Target, bacterial large ribosomal subunit protein uL23: MEARDVILRPVVTESSMADIDDKRYTFDVDTRATKTQIKSAIEEIFDVKVIKLNVMNVKGHLKRQGRYSGYTKKRRKAIVTLSADSKEIKLFNEE

Starting antibody Fv, numbered sequentially along each chain: VH: QVQLKQSGPGLVQPSQSLSITCTVSGFSLTSYDVHWVRQSPGKGLEWLGVISYSGSTSYNTPFTSRLSINKDNSKSQVFFKMNSLQSNDTAIYYCARGPLFRELGFYYWGQGTLVTVSA VL: DILLTQSPVILSVSPGERVSFSCRASQSIDVELHWYQQRTNGSPRLLIKYAKILASGIPSRFSGSGSGTDFTLSINSVESEDIADYYCQQGYDTPATFGAGTKLELK

Modelled complex:
Amino acid sequence: MEARDVILRPVVTESSMADIDDKRYTFDVDTRATKTQIKSAIEEIFDVKVIKLNVMNVKGHLKRQGRYSGYTKKRRKAIVTLSADSKEIKLFNEE
Amino acid sequence: QVQLKQSGPGLVQPSQSLSITCTVSGFSLTSYDVHWVRQSPGKGLEWLGVISYSGSTSYNTPFTSRLSINKDNSKSQVFFKMNSLQSNDTAIYYCARGPLFRELGFYYWGQGTLVTVSA
Amino acid sequence: DILLTQSPVILSVSPGERVSFSCRASQSIDVELHWYQQRTNGSPRLLIKYAKILASGIPSRFSGSGSGTDFTLSINSVESEDIADYYCQQGYDTPATFGAGTKLELK
């Protein structure tokens, strides 16, 4: 699985933006990605050093009414913490 | 600098096909996704679909049966084809580059291609 | 599909005034709301990404705020070059959707 298939997008919320000051970044990642794949993908894409990685799955509930079903949006999120001497991740310098 | 240049405007008769070429510069099609958006008086701005850096496509549901997006990475060209046009398909069609990530944002836009479907 | 409702349809202001544009989403989209400017005969131009982050090259008189369902674009001192249509767009879920726009005109 290529690094860019593992790391889908940055999670941009008030909470996640505040964490950047502590070199913590949150991403949506492929639901099948392992911690090793996520760490390697972040380090490859951004040329940074990850020292801590937390991964969480956001559950969806299957709800059936008649012949259709609705799910809450499924996400796998990764919170990466960079080493103190690592480069910062520039989330919005895509130009 | 990033640019997306589109092939010129067209008159299309009902039930015929539309083809637009988007030629890009300042970035590689192997690195970025290219989206298609149209703008019409009836429905305003509508997202039509995307071709990813890897060549995978995703189409907005109403267009899945008649829209095809392809690309040639070596020529820096993206090809938009839509079949079975009707008068309500009259619109300005845009190609637009997304960000590096897989997300629905349109950071750079082509100049637009006016397509008129005769009544 | 996520519906975006922009209000008002038309804003008429004098140069130098502060103006605000409203966009409401039919469900929470966190901060995944982007703003575009479109001048007459022009293509859309990204102004604000993720509700409040200024795009490259955009003057600091533009700002954005909001999260969840209610979002605001502001121009703190309108200039003549700001006469345009303004659109919000959600990137939270496919398909991407746009508001119907707000026209800014000078009195």

All structures and outcomes here are model predictions, untested by experiment.

## Step 1: heavy F101L

Problem: Heavy F101, in CDR-H3, rests against target R9, P10 and F46. Is F101L likely to harm binding?

Solution: No, it is likely neutral, and the incumbent stays. The pose shifts, and leucine meets target I7, R9, F27, I45 and F46. This largely hydrophobic patch apparently needs no aromatic ring.

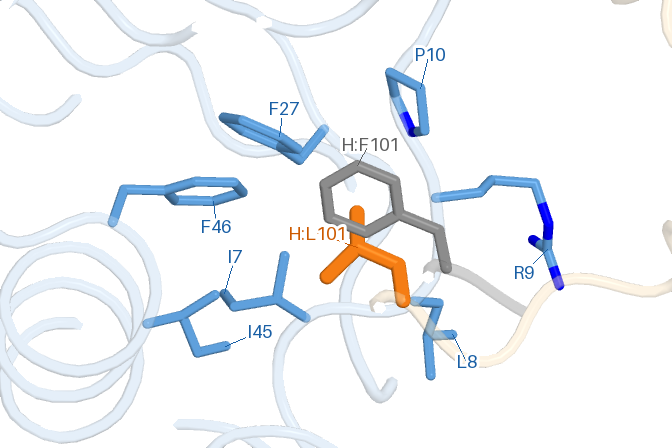
Heavy F101L near target I7, R9, F27 and F46, with the old side chain gray, the new one orange and target residues blue. Only one of the repeated predictions is pictured each time, with dashes for its possible hydrogen bonds; the description keeps to bonds found in a majority of the models.

## Step 2: light Y50F

Problem: Light Y50, in CDR-L2, touches target V12 and F92. What happens to affinity with Y50F?

Solution: Predicted affinity falls sharply, and the edit is dropped. No reliable pose emerges. The lost hydroxyl seems important, although tyrosine's contacts do not show why.

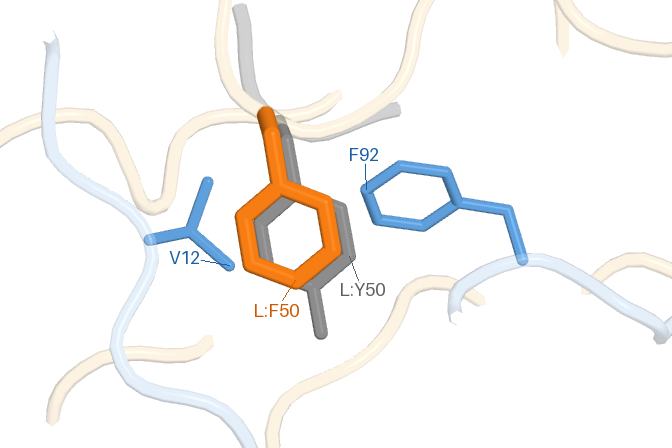
Light Y50F with target V12 and F92.

## Step 3: light Y50K

Problem: Does Y50K, replacing the same light-chain ring beside target V12 and F92, strengthen binding?

Solution: No, predicted binding gets far weaker, so tyrosine stays. The complex cannot be placed with confidence. A flexible, charged chain is probably a poor substitute against these nonpolar residues.

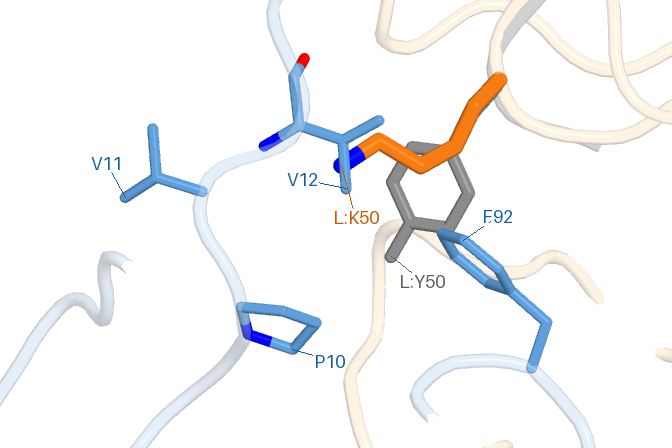
Light Y50K laid onto the earlier pose, near target V12 and F92.

## Step 4: light Y92F

Problem: Light Y92, in CDR-L3, has no steady target contact. Which way does affinity move with Y92F?

Solution: Predicted affinity stays about level, and the incumbent stands. Phenylalanine only grazes target R9, suggesting a peripheral position.

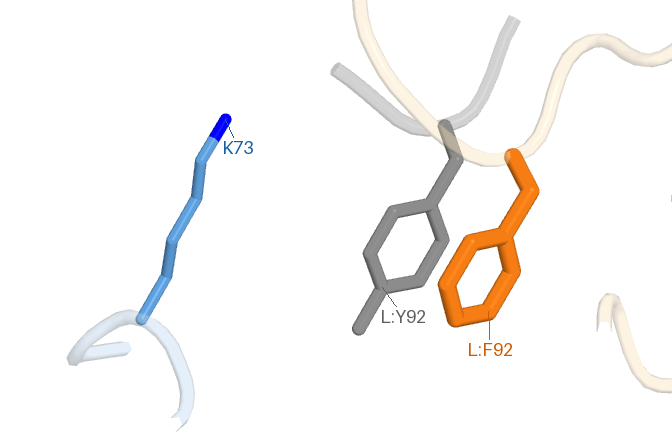
Light Y92F with target K73.

## Step 5: light K49W

Problem: Light K49, in the framework, lies against target F92 and hydrogen-bonds to its backbone. Would K49W disrupt binding?

Solution: No, modelled binding looks undisturbed, but the edit is not adopted. Tryptophan keeps the contact without the bond, while heavy E103 gains a salt bridge to target R9. These changes may offset each other.

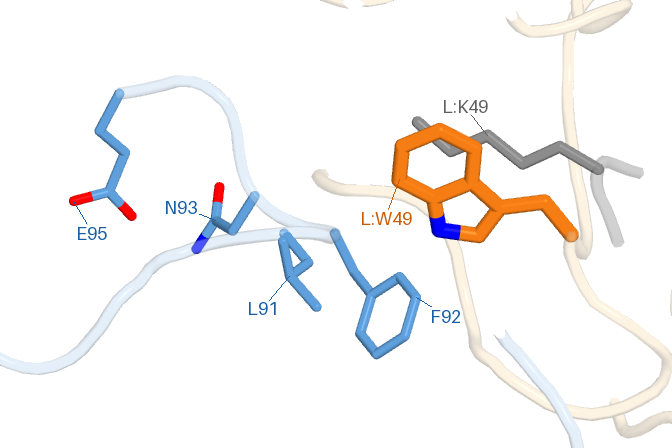
Light K49W with target L91, F92, N93 and E95.

## Step 6: light K49H and Y92Q

Problem: Light K49 bonds to target F92's backbone, while light Y92 has no steady partner. Is binding diminished with K49H plus Y92Q?

Solution: Yes, predicted binding is greatly diminished, and both are discarded. With no trustworthy pose and neither edit tried alone, the cause is unclear.

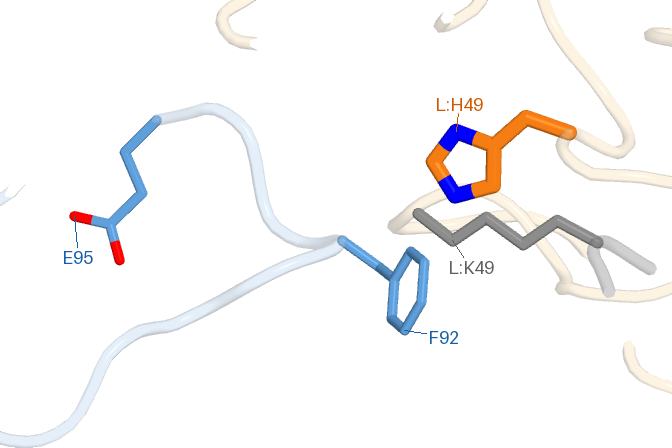
Light K49H with target F92 and E95.

## Step 7: light Y50F and S56H

Problem: Light Y50 touches target V12 and F92; light S56, also in CDR-L2, has no steady contact. Is Y50F with S56H likely to be harmful?

Solution: Yes, likely very harmful, so the incumbent remains. The pose is again uncertain. Y50F alone does similar damage, so this says little about S56H.

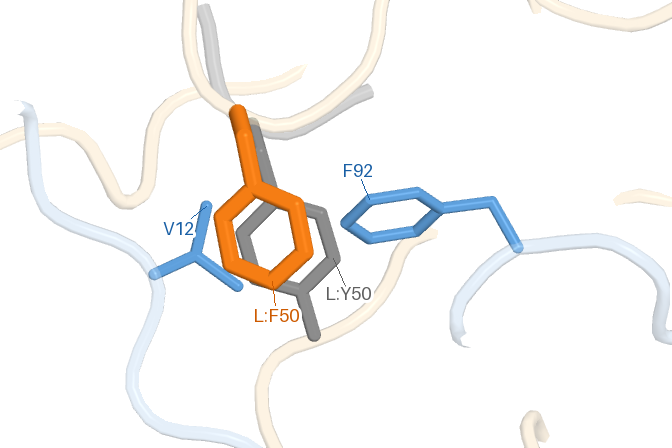
Light Y50F laid onto the earlier pose, with target V12 and F92.

## Step 8: heavy E103Q

Problem: Heavy E103, in CDR-H3, leans against target R9. What happens to affinity with E103Q?

Solution: Predicted affinity rises, making this the incumbent. Glutamine contacts target P10, and light K49 gains a salt bridge to target E94. Shedding negative charge while staying polar may help the binder accommodate the target's acidic tail.

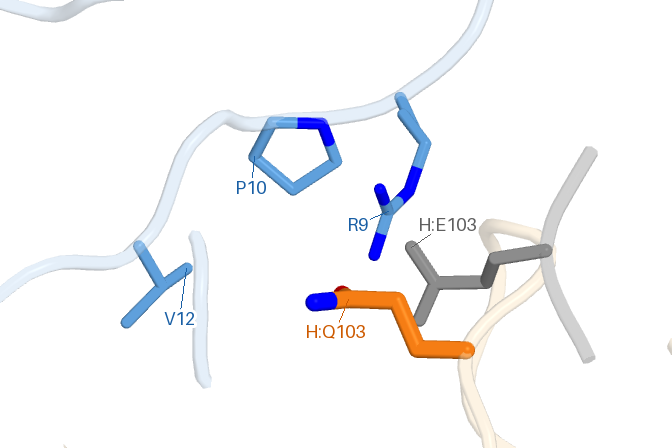
Heavy E103Q with target R9, P10 and V12.

## Step 9: heavy Y53L and L100K

Problem: Heavy Y53, in CDR-H2, rests on target R4, to which the backbone of heavy L100, in CDR-H3, hydrogen-bonds. Do Y53L and L100K strengthen binding?

Solution: No, predicted binding weakens, and neither is kept. In a shifted pose, heavy L53 has no steady contact, the heavy K100 backbone bonds to target E94, and heavy Q103 leaves target P10. Releasing target R4 may be the cost, but either edit could be responsible.

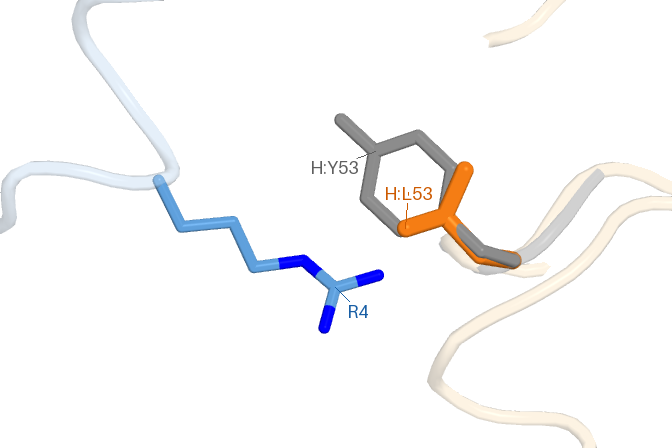
Heavy Y53L with target R4, the old binder laid onto the new pose.

## Step 10: heavy Y53W and light K49I

Problem: Heavy Y53 touches target R4, while light K49 engages target F92 and E94. Which way does affinity move with heavy Y53W plus light K49I?

Solution: Steeply downward in the prediction, so the incumbent holds. No dependable pose results. Isoleucine cannot form lysine's salt bridge and tryptophan adds bulk, but their effects cannot be separated.

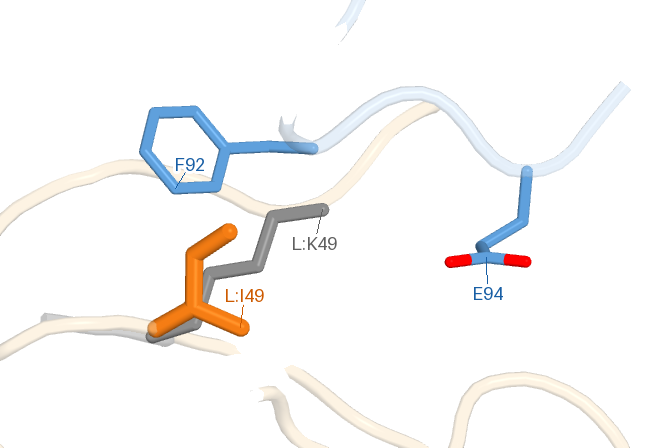
Light K49I with target F92 and E94.

## Step 11: light I53F

Problem: Light I53, in CDR-L2, sits against target M17 and F92. Would I53F disrupt binding?

Solution: Yes, predicted binding suffers, and isoleucine stays. Phenylalanine touches the same residues, so contacts do not explain the loss; its larger, rigid ring may fit less well.

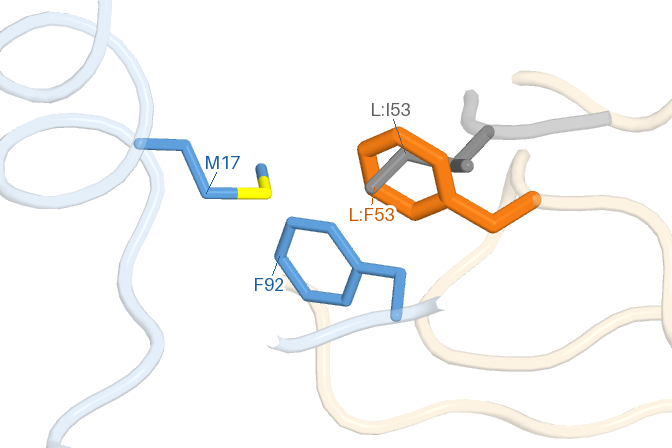
Light I53F with target M17 and F92.

## Step 12: heavy Y53H and F101L

Problem: Heavy Y53 touches target R4, and heavy F101 touches target I7, R9, P10 and F46. Is binding diminished with Y53H plus F101L?

Solution: No, predicted binding is enhanced, and both join the incumbent. Histidine lies against target R4 and hydrogen-bonds to it; leucine meets target R4, I7, R9, P10 and F27. Heavy R102 gains a backbone-to-backbone bond with target L8, while heavy L100 loses its bond to target R4. F101L was neutral on an earlier incumbent, hinting at histidine or the combination, but Y53H is never tried alone.

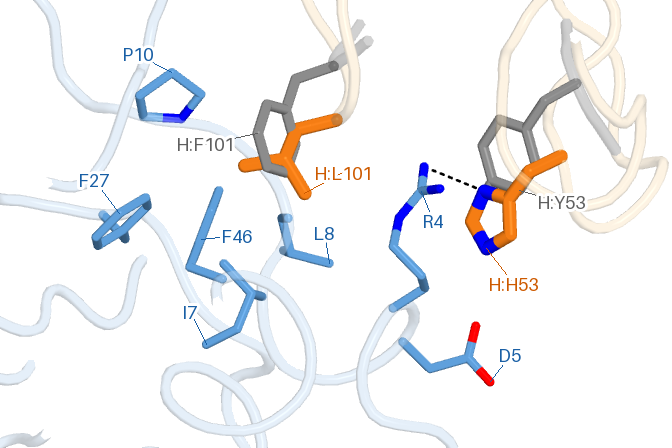
Heavy Y53H and F101L with target R4, I7, P10, F27 and F46.

## Step 13: light D30E

Problem: Light D30, in CDR-L1, touches target T13 and hydrogen-bonds to target E14's backbone. Is D30E likely to be harmful?

Solution: Yes, likely very harmful, and it is rejected. Glutamate forms a salt bridge with target R75 but approaches the like-charged target D28, and light V31 loses target E14 and M17. The extra length probably unseats the loop.

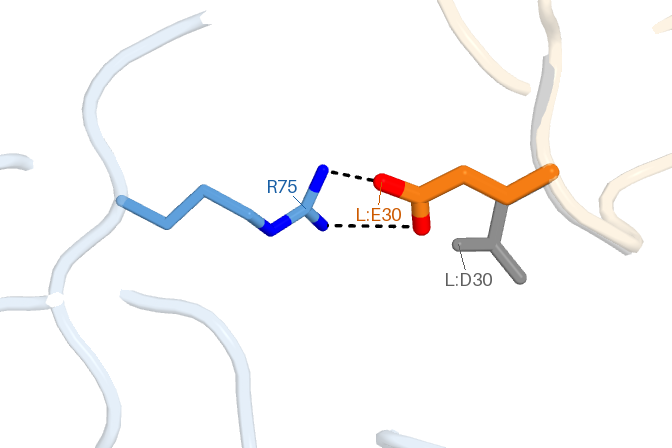
Light D30E with target R75, the old binder laid onto the new pose.

## Step 14: heavy Q103M

Problem: Heavy Q103 contacts target P10. What happens to affinity with Q103M?

Solution: Predicted affinity falls sharply, so glutamine stays. Methionine still touches target P10, and heavy R102 gains bonds to target R4 and D5, but light D30 and V31 lose target E14. The polar amide may help seat both chains together.

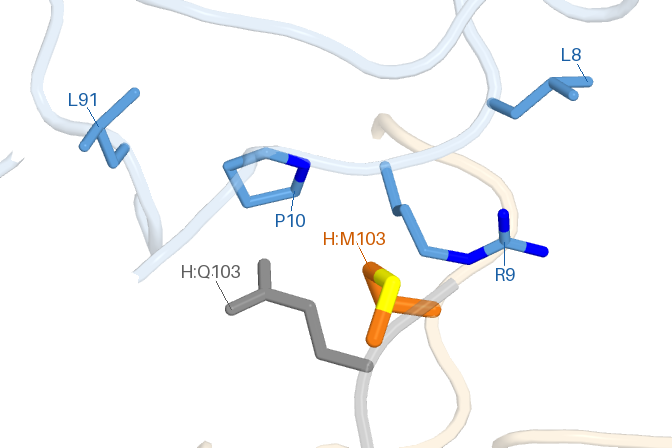
Heavy Q103M with target L8, R9, P10 and L91.

## Step 15: light D30Y

Problem: Light D30 holds target T13 and the E14 backbone. Does D30Y strengthen binding?

Solution: No, predicted binding gets far weaker, and aspartate remains. Tyrosine finds no steady contact, and light V31 again loses target E14 and M17, though heavy R102 gains a salt bridge to target D5. As with glutamate, a larger residue seems unable to hold this loop in place.

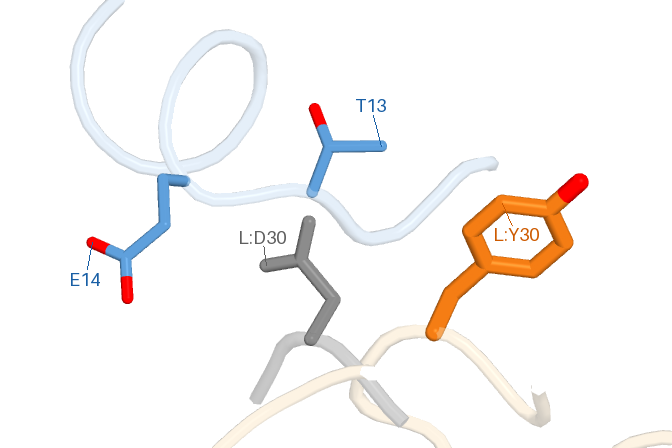
Light D30Y with target T13 and E14.

## Step 16: heavy Y108K

Problem: Heavy Y108, in CDR-H3, touches target E94 and hydrogen-bonds to its backbone. Which way does affinity move with Y108K?

Solution: Upward in the prediction, giving a new incumbent. Lysine keeps the contact without the bond, while heavy V2, Y32 and P99 gain contacts with target E95, N93 and F92, respectively. Positive charge plausibly suits this acidic tail, although the lysine shows no salt bridge.

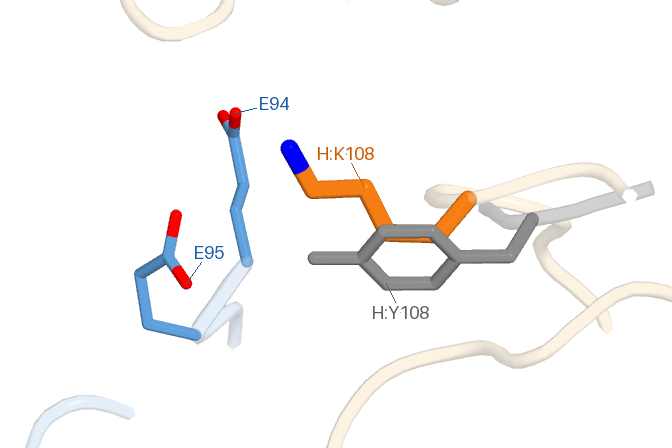
Heavy Y108K with target E94 and E95.

## Step 17: light I53L

Problem: Light I53 lies against target M17 and F92. Would I53L disrupt binding?

Solution: No, modelled binding looks undisturbed, and the incumbent is retained. Leucine keeps both partners, suggesting that a similarly sized aliphatic side chain suffices.

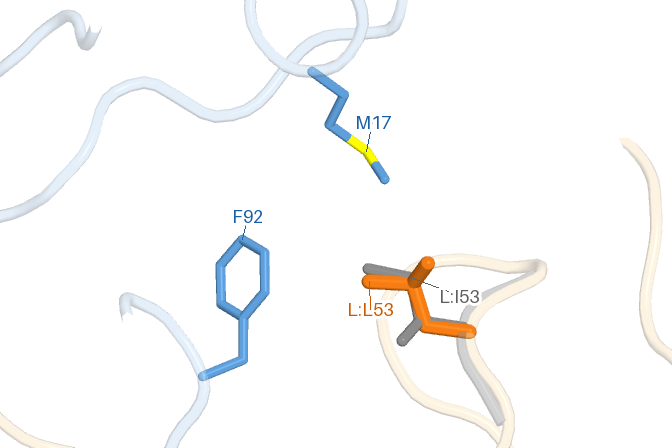
Light I53L with target M17 and F92.

## What the predictions favor

The best design carries heavy Y53H, F101L, E103Q and Y108K with the light chain unchanged. It has a confidently modelled interface and is predicted to bind far better than the start.

Final sequence: VH: QVQLKQSGPGLVQPSQSLSITCTVSGFSLTSYDVHWVRQSPGKGLEWLGVISHSGSTSYNTPFTSRLSINKDNSKSQVFFKMNSLQSNDTAIYYCARGPLLRQLGFYKWGQGTLVTVSA VL: DILLTQSPVILSVSPGERVSFSCRASQSIDVELHWYQQRTNGSPRLLIKYAKILASGIPSRFSGSGSGTDFTLSINSVESEDIADYYCQQGYDTPATFGAGTKLELK

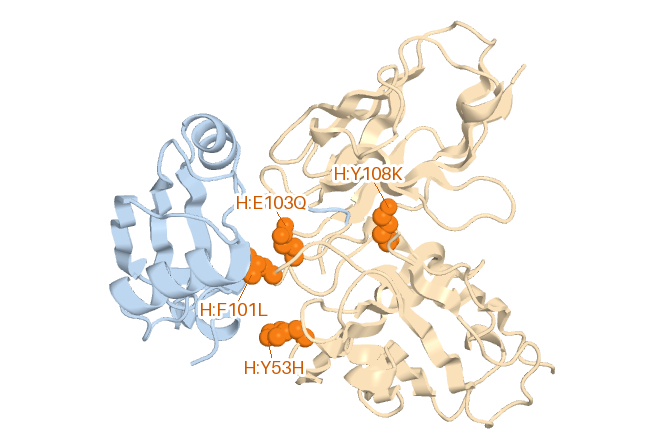
The final complex, with the target pale blue, the binder pale orange and side chains that differ from the start as orange spheres.

Around target R4 to P10, the predictions favor histidine at heavy 53 paired with leucine at heavy 101, whose hydrophobic side chain also reaches target F27 and F46. Heavy R102 pairs backbones with target L8. Heavy 103 does best with neutral, polar glutamine, which bonds to target L91's backbone in the final model.

At target V12, M17 and F92, they favor tyrosine at light 50 and isoleucine or leucine at light 53. Target T13 and E14 suit a short aspartate at light 30, beside light V31. The acidic tail, target E94 and E95, appears to welcome lysines at heavy 108 and light 49.

The predictions argue against replacing light Y50, enlarging light D30, or placing phenylalanine at light 53 or methionine at heavy 103. A new salt bridge elsewhere does not appear to make up for losing the light chain's hold around target E14.